Target, a SUI1 domain-containing protein from Pyramidobacter: MGLSREPARLSAKEPSRADAEPARDHALETAPLRLFLERKGRSGKNVTRLAGLPSGERSSRLVKELKQNLGCGAAIEEEDVFFQGDQRARLSKLLKDLGARNVKIV

Starting antibody Fv: VH: EVQLVQSGAEVKKPGESLKISCKGSGYKFPHYYVGWVRQMPGKGLEWMGVIDPSDSETRYSPSFQGQVTISADKSISTAYLQWSSLKASDTAMYYCARVRIYGSGYAYFGRMDVWGKGTTVTVSS VL: QSVLTQPPSASGTPGQRVTISCSGSSSNIGGNDVYWYQQLPGTAPKLFIYRNNKRPSGVPDRFSGSKSGTSASLAISGLRSEDEADYYCAAGDISLGGGVFGTGTKVTVL

Structure prediction before any mutation:
């Protein structure tokens, strides 16, 4: 095992599946995802800030999928994603359903 | 104004304990990690570790695991770096920095966008 | 690998372009974003480049970053005397479970 510093230490905790398990998004699985309730703009509207996403185009596709599932607006600003409203519980569930294992609501 | 204010310089003897502090202001302290960086005299920057102040989850560089304790008290927006028994080789500048969280798998790392001015620690007999 | 390798120094005359290399591995630069910090003498480091090639507000556009494979580069075009400083690359490292800094490069303006 050359990866002794992996935070999850998962080599023995998930039983291997029969044959061809689809490759999980390893970057999403281990990403330290954090969900914050914040207020934004002049009106102080609730937004949910999602931090800790992996770099790159995969995160752009993920954000689109999350927007579609939530049915709410979202914007990417300085590598964080801001969703309209308090979406923390819904996002936590969606992210875990998509394979994330390190999700905190703050 | 977002800032991190570090405690003052320390002059210590080997074997003494020490706890230095880093107080954040102008932002929601639990919403960002706090990182610690060592710089030995005339040397480069060394990543020591990081803490999530919201729940005190902590990660250490292997070089510092077991050598220091990183902690935080979110109720007073303060992170700490602590030694139970100082060595002369602990003589250095210690910076804290606010870390914006960016996932890269198992690495708890991101940009350090706000830095304290540093705390000089001198350990000599 | 617990450190990113940089040349110990680089120099140029005012107006020249200076580049600083940063060599890592697949466990850090190969899979993770690169950050650059400027440290003026006697001061704390300051973020100059994040996510390989992005500049924070207030950093001059003569500073640029790039990444290819397991290496990264910082370029300073139109070198000025105020650019004389130490420069550090940094990245996350999945084998360490944390961050790693480069060895640092002292830029001298001749």

Numbering is sequential along each chain. Binder residues carry VH or VL, and unprefixed residues belong to the target.

The site had two oppositely charged patches. Basic R34 and K104 met carboxylates in CDR-H2, while acidic E78, E79 and D80 met VH R100, VH R111 and VL R51. CDR-H1 lay against F36, and CDR-H3 reached loop residues P32, G52 and L53. All structures and outcomes here came from computational prediction and comparison, and none was measured.

## Variant 1

VH H31V, VH Y102I and VH R111K replaced a histidine resting on F36, a tyrosine grazing G52, L53 and the acidic patch, and an arginine paired with E78 and E79. Predicted affinity fell sharply, leaving the starting design as the incumbent. No reliable pose emerged to explain why.

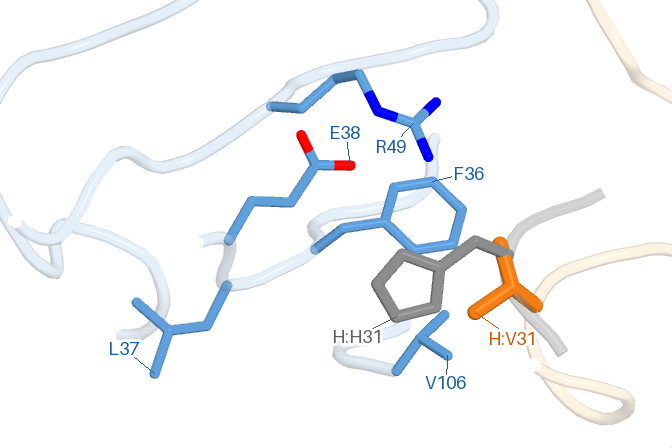
VH H31V near F36 and R49, with the old side chain gray, the new one orange and target residues blue. These views use one predicted model apiece and draw its polar contacts as dashes; some don't hold up in repeat predictions, and the text doesn't count them.

## Variant 2

VH H31V, at F36, was joined by VH E57D and VH R100K. The glutamate had formed salt bridges with R34 and K104, the arginine with E78 and D80. This variant was expected to be a much weaker binder. Its placement was uncertain, though shortening two charged side chains may have strained their pairings.

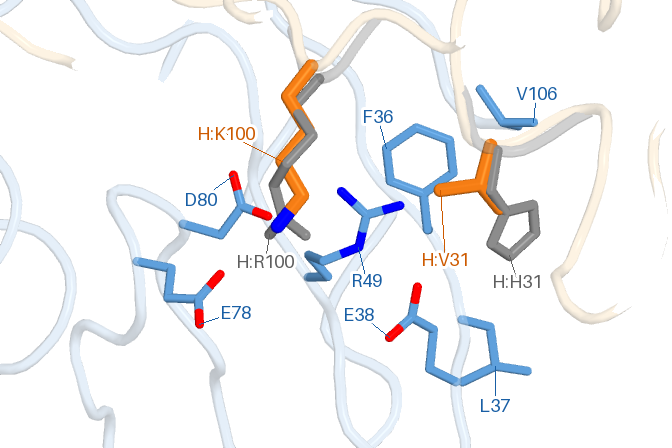
VH H31V and VH R100K laid onto the earlier pose, near F36, E78 and D80.

## Variant 3

VH H31V and VH R100K again altered the contacts with F36, E78 and D80, now alongside VH V99S, at a position with no steady target contact. The modelled interface improved greatly, and all three changes entered the new incumbent.

The pose shifted. VH V31 nestled against F36 and R49, and its backbone, like that of VH P30, hydrogen-bonded to R34. VH K28 reached E38, VH Y33 traded its hydrogen bond to R34 for packing, and VH E57 lost its bridge to R34. VH K100 kept the D80 bridge despite sitting near positive R49. A compact valine may have let CDR-H1 settle against the strand, but both earlier variants also carried it, so the gain apparently depended on the combination.

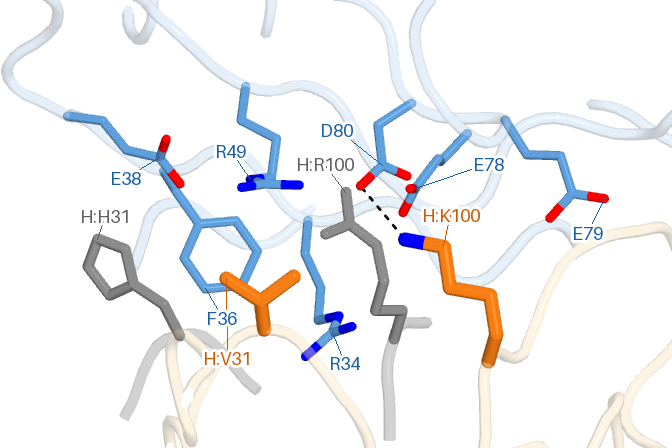
VH H31V and VH R100K among R34, F36, R49 and D80.

## Variant 4

VH K28S, VH I101P and VH G103D changed a lysine lying against E38, an isoleucine brushing P32 and G52, and a glycine bonded backbone to backbone with G52. Together they were predicted to destabilize the complex severely. No dependable structure resulted, but adding proline and removing glycine could both have distorted CDR-H3.

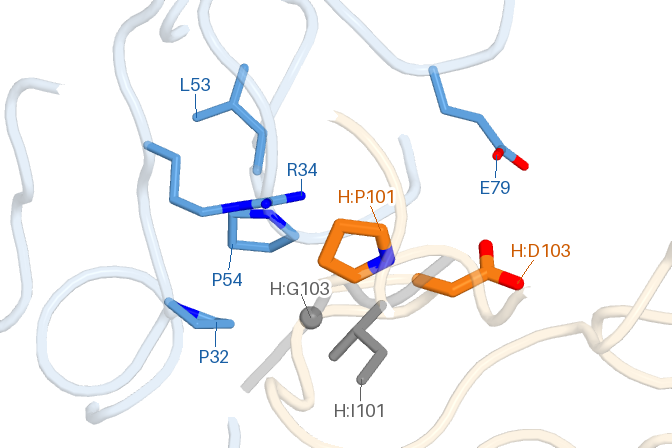
VH G103D and VH I101P overlaid on the earlier pose, near P32, L53 and P54.

## Variant 5

VH V31Y enlarged the residue contacting R34, F36 and R49, VH S99V reverted a noncontacting position, and VH R111K altered a partner of E79. Predicted affinity fell. VH Y31 lay against F36 and V106 and hydrogen-bonded to the L37 backbone, while VH K111 only grazed E78. The pose shifted, losing both CDR-H1 backbone bonds to R34, perhaps because the ring needed more room.

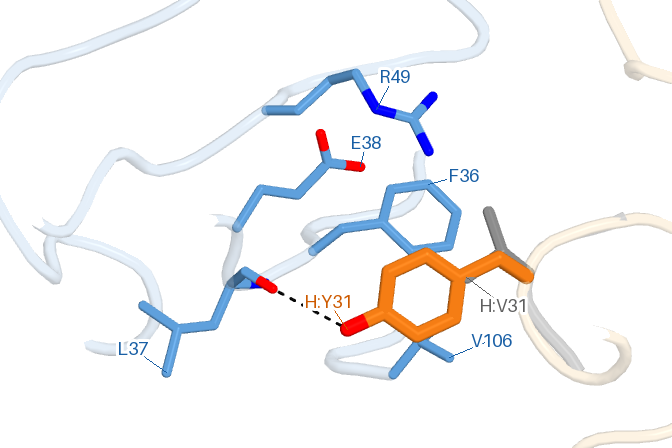
VH V31Y near F36, L37 and V106, with the old binder laid onto the new pose.

## Variant 6

VH P30R, VH R59L and VL Y50G came together. The proline's backbone had bonded to R34, the arginine had no lasting contact, and the framework tyrosine had skimmed E79. The modelled interface deteriorated. VH R30 made only glancing contacts with R34, F36 and V106, and packing by VH D52 on R34 and VH Y102 on G52 disappeared. A looser hold on R34 may have outweighed a new hydrogen bond from VH Y102 to E79.

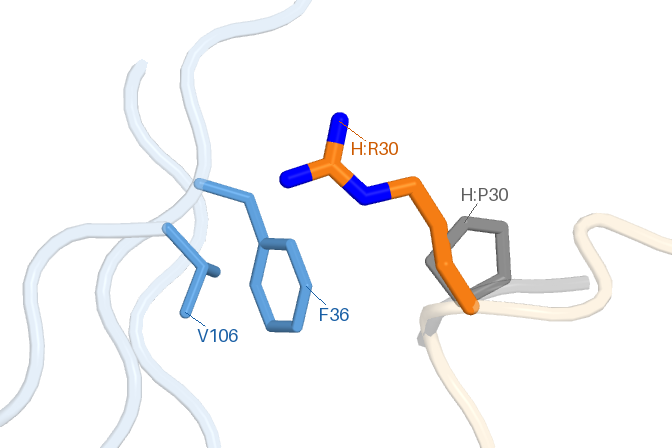
VH P30R beside F36 and V106.

## Variant 7

VH R59Q changed a residue with no regular partner, and VH G103R replaced the glycine bonded to G52. A far weaker binder was predicted. The complex could not be modelled confidently, though a close backbone pairing plausibly left little space for arginine.

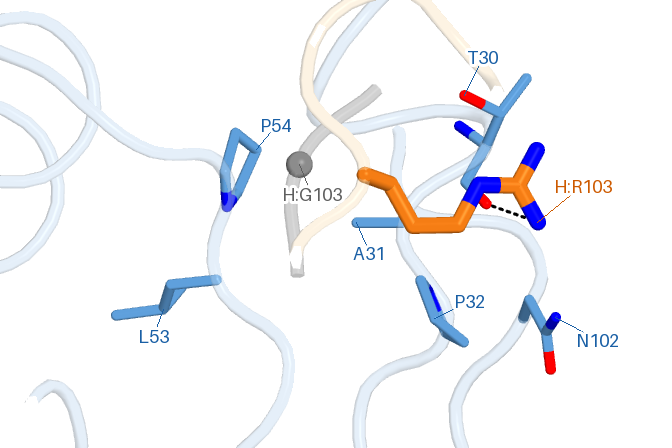
VH G103R near P32, L53 and P54.

## Variant 8

VH Y106D removed a ring resting on T30, and VL R51N removed an arginine that touched S55 and bridged to E79. Predicted affinity dropped steeply. With no trustworthy pose, lost packing and lost charge pairing both remained possible causes.

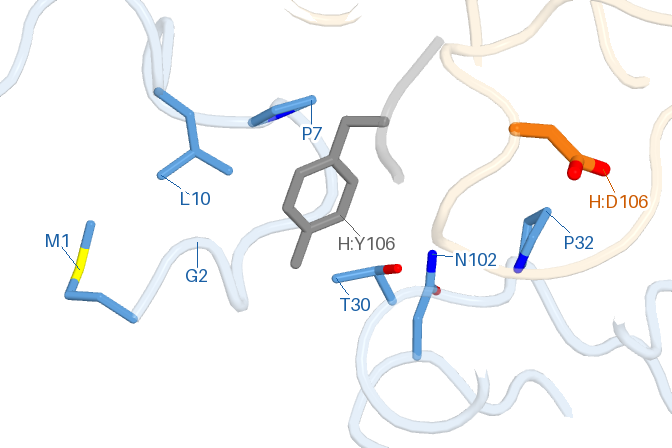
VH Y106D placed on the earlier pose, near T30, P32 and N102.

## Variant 9

VH Y33K replaced the tyrosine lying against R34, while VH K100R restored the original residue opposite D80 and near R49. The modelled interface deteriorated badly. The new contacts were unresolved, but a lysine beside R34 would probably have been repelled.

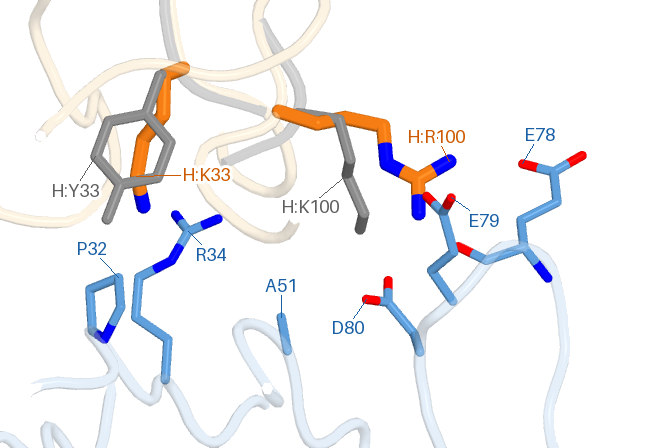
VH K100R and VH Y33K superimposed on the earlier pose, near R34, E78 and D80.

## Variant 10

VH R59K, at a position lacking steady contact, accompanied VH Y106I, at the T30 contact. Predicted affinity was essentially unchanged, and the incumbent stayed. VH I106 scarcely reached T30, VH G105 lost its backbone bond to that residue, and VH Y108 lost its packing against P32. These particular contacts therefore seemed dispensable here.

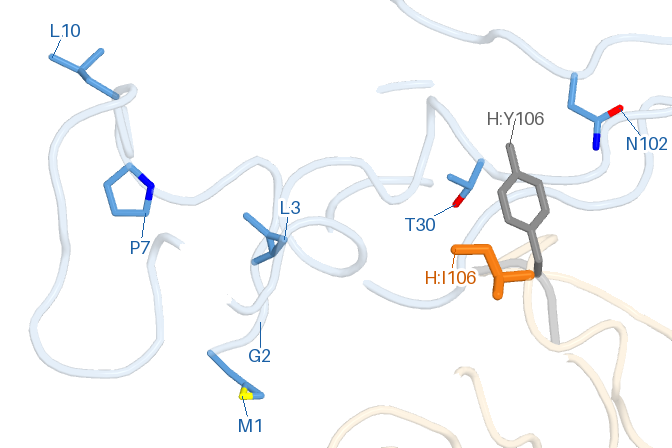
VH Y106I near T30 and N102.

## Variant 11

VH V31F put a ring at the position touching R34, F36 and R49, and VH Y106S took one away from T30. The pair was predicted to destabilize the complex greatly. VH F31 contacted F36, E38 and V106, while VH S106 hardly met T30. The pose shifted much as in variant 5, again sacrificing the backbone bonds to R34, which suggested that large rings displaced CDR-H1.

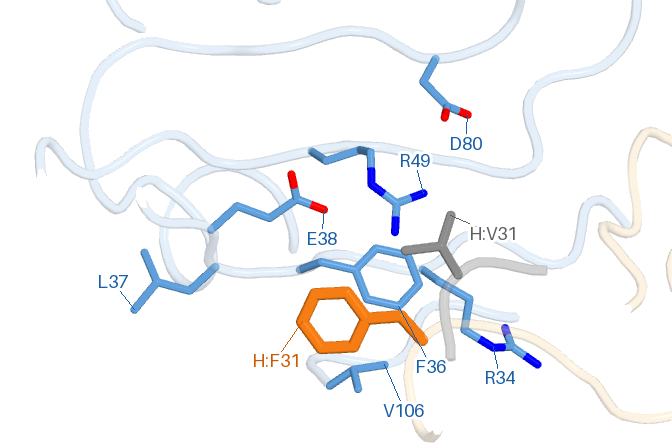
VH V31F among R34, F36, E38 and V106.

## Variant 12

VH S104M and VL D33S changed residues in only faint contact with T30 and S55, respectively. The result was expected to be a much weaker binder. No convincing pose was found, and such light original contacts did not explain the loss.

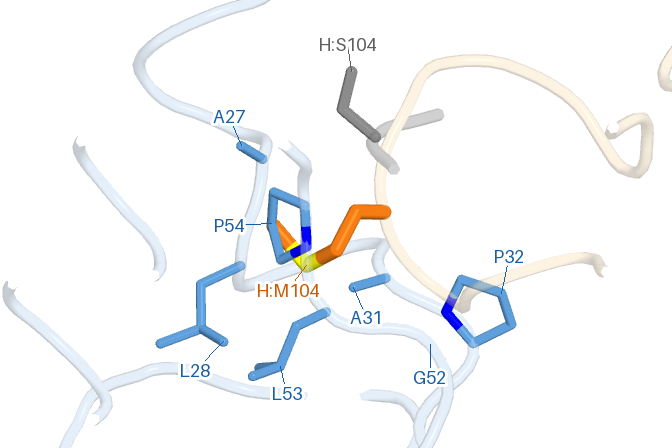
VH S104M laid onto the earlier pose, near A27, A31 and P54.

## Variant 13

VH E57D shortened a salt-bridge partner of K104, and VH Y102I replaced a ring lying against G52 and S55. Predicted affinity rose, making this variant the incumbent. VH D57 kept the bridge, VH I102 still touched G52, and VL R51 gained a hydrogen bond to S55, possibly using space the ring had vacated. Each change had appeared in an unfavorable early variant, so context probably mattered.

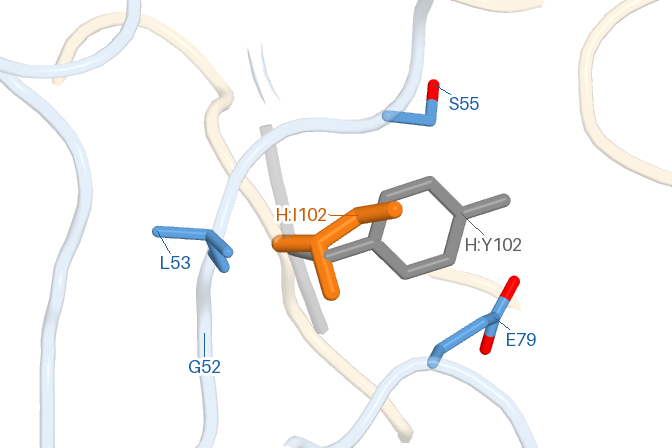
VH Y102I beside G52, S55 and E79.

## Variant 14

VH S54E and VH Y106V altered residues resting against V106 and T30, respectively. The modelled interface became far worse. The binding geometry was unclear, but a longer, charged glutamate may have fitted poorly between hydrophobic V106 and an already acidic CDR-H2.

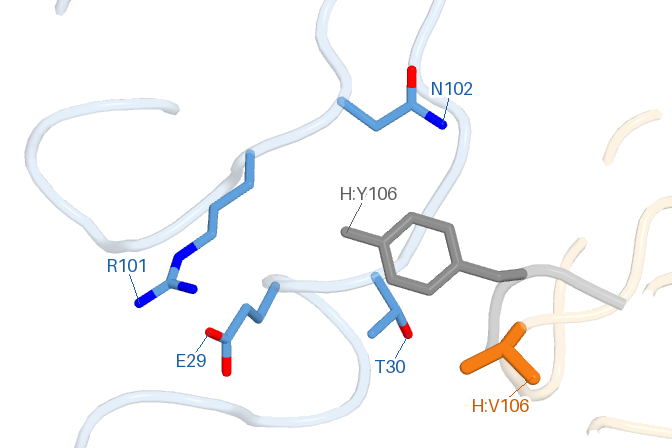
VH Y106V overlaid on the earlier pose, near E29, T30 and N102.

## Variant 15

VH A107T changed a noncontacting residue, while VH R111K and VL R51I replaced both arginines paired with E79, the latter also hydrogen-bonded to S55. Predicted affinity held about level, and the changes were not kept. VH K111 maintained a bridge to E79, VL I51 leaned on S55, and VL D33 took over the hydrogen bond. One positive partner for E79 appeared sufficient in this setting.

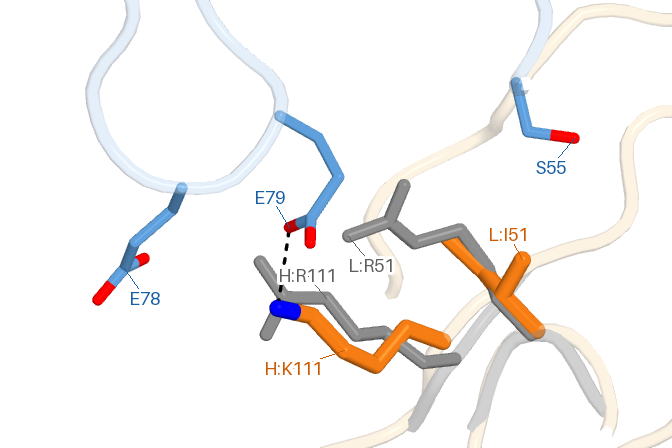
VL R51I and VH R111K near S55, E78 and E79, with the old binder laid onto the new pose.

## Variant 16

VH G105A added a methyl group to a residue whose backbone bonded to T30, and VL D33S changed the aspartate brushing S55. Predicted affinity fell markedly, with no credible pose. The loop may have needed glycine's flexibility, although VL D33S, shared with variant 12, could equally have been responsible.

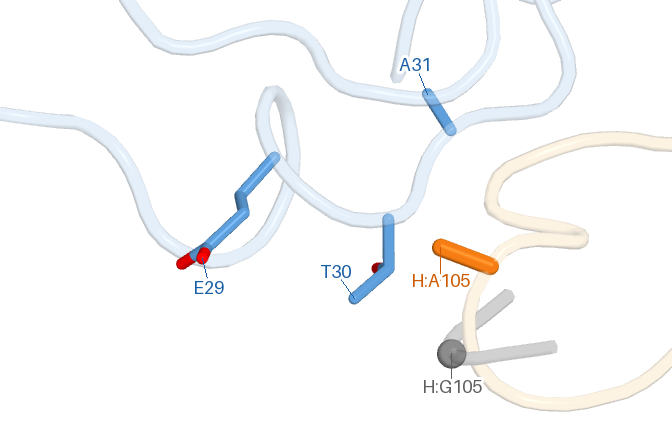
VH G105A placed on the earlier pose, near E29, T30 and A31.

## Final design

The best design overall was variant 13: VH: EVQLVQSGAEVKKPGESLKISCKGSGYKFPVYYVGWVRQMPGKGLEWMGVIDPSDSDTRYSPSFQGQVTISADKSISTAYLQWSSLKASDTAMYYCARSKIIGSGYAYFGRMDVWGKGTTVTVSS VL: QSVLTQPPSASGTPGQRVTISCSGSSSNIGGNDVYWYQQLPGTAPKLFIYRNNKRPSGVPDRFSGSKSGTSASLAISGLRSEDEADYYCAAGDISLGGGVFGTGTKVTVL

It carried VH H31V, VH E57D, VH V99S, VH R100K and VH Y102I. It was expected to be a much stronger binder than the starting design, and its interface was modelled with moderate confidence.

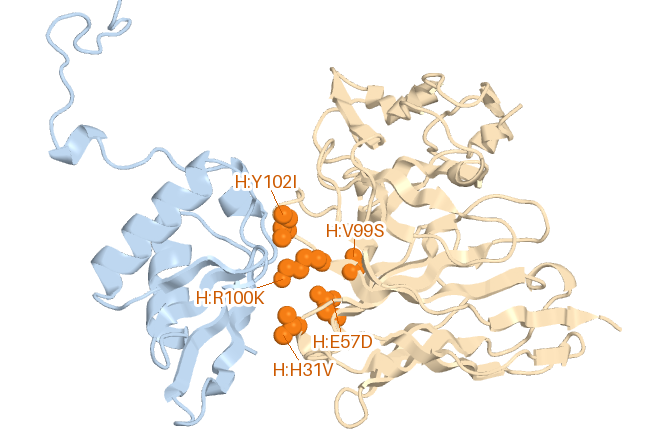
The final complex, with the target pale blue, the binder pale orange and side chains differing from the start as orange spheres.

## What the predictions favored

The predictions favored a close fit along the strand bearing R34 and F36: compact, hydrophobic VH V31, backbone bonds from it and VH P30, and aromatic VH Y33 against R34. That fit arrived together with VH S99 and VH K100.

They also favored complementary charges, with VH D52, VH D55 and VH D57 facing the basic patch, VH K100 facing D80, and at least one positive side chain, such as VH R111, facing E79. Against the target's loops, the preferred design had aliphatic VH I102 and flexible VH G103 and VH G105, while VH Y106 could give way to isoleucine.

The features to avoid, all inferred from combined changes, were large rings replacing VH V31, side chains added at those two glycines, extra positive charge beside R34, small or acidic replacements for VH Y106, and loss of VL D33.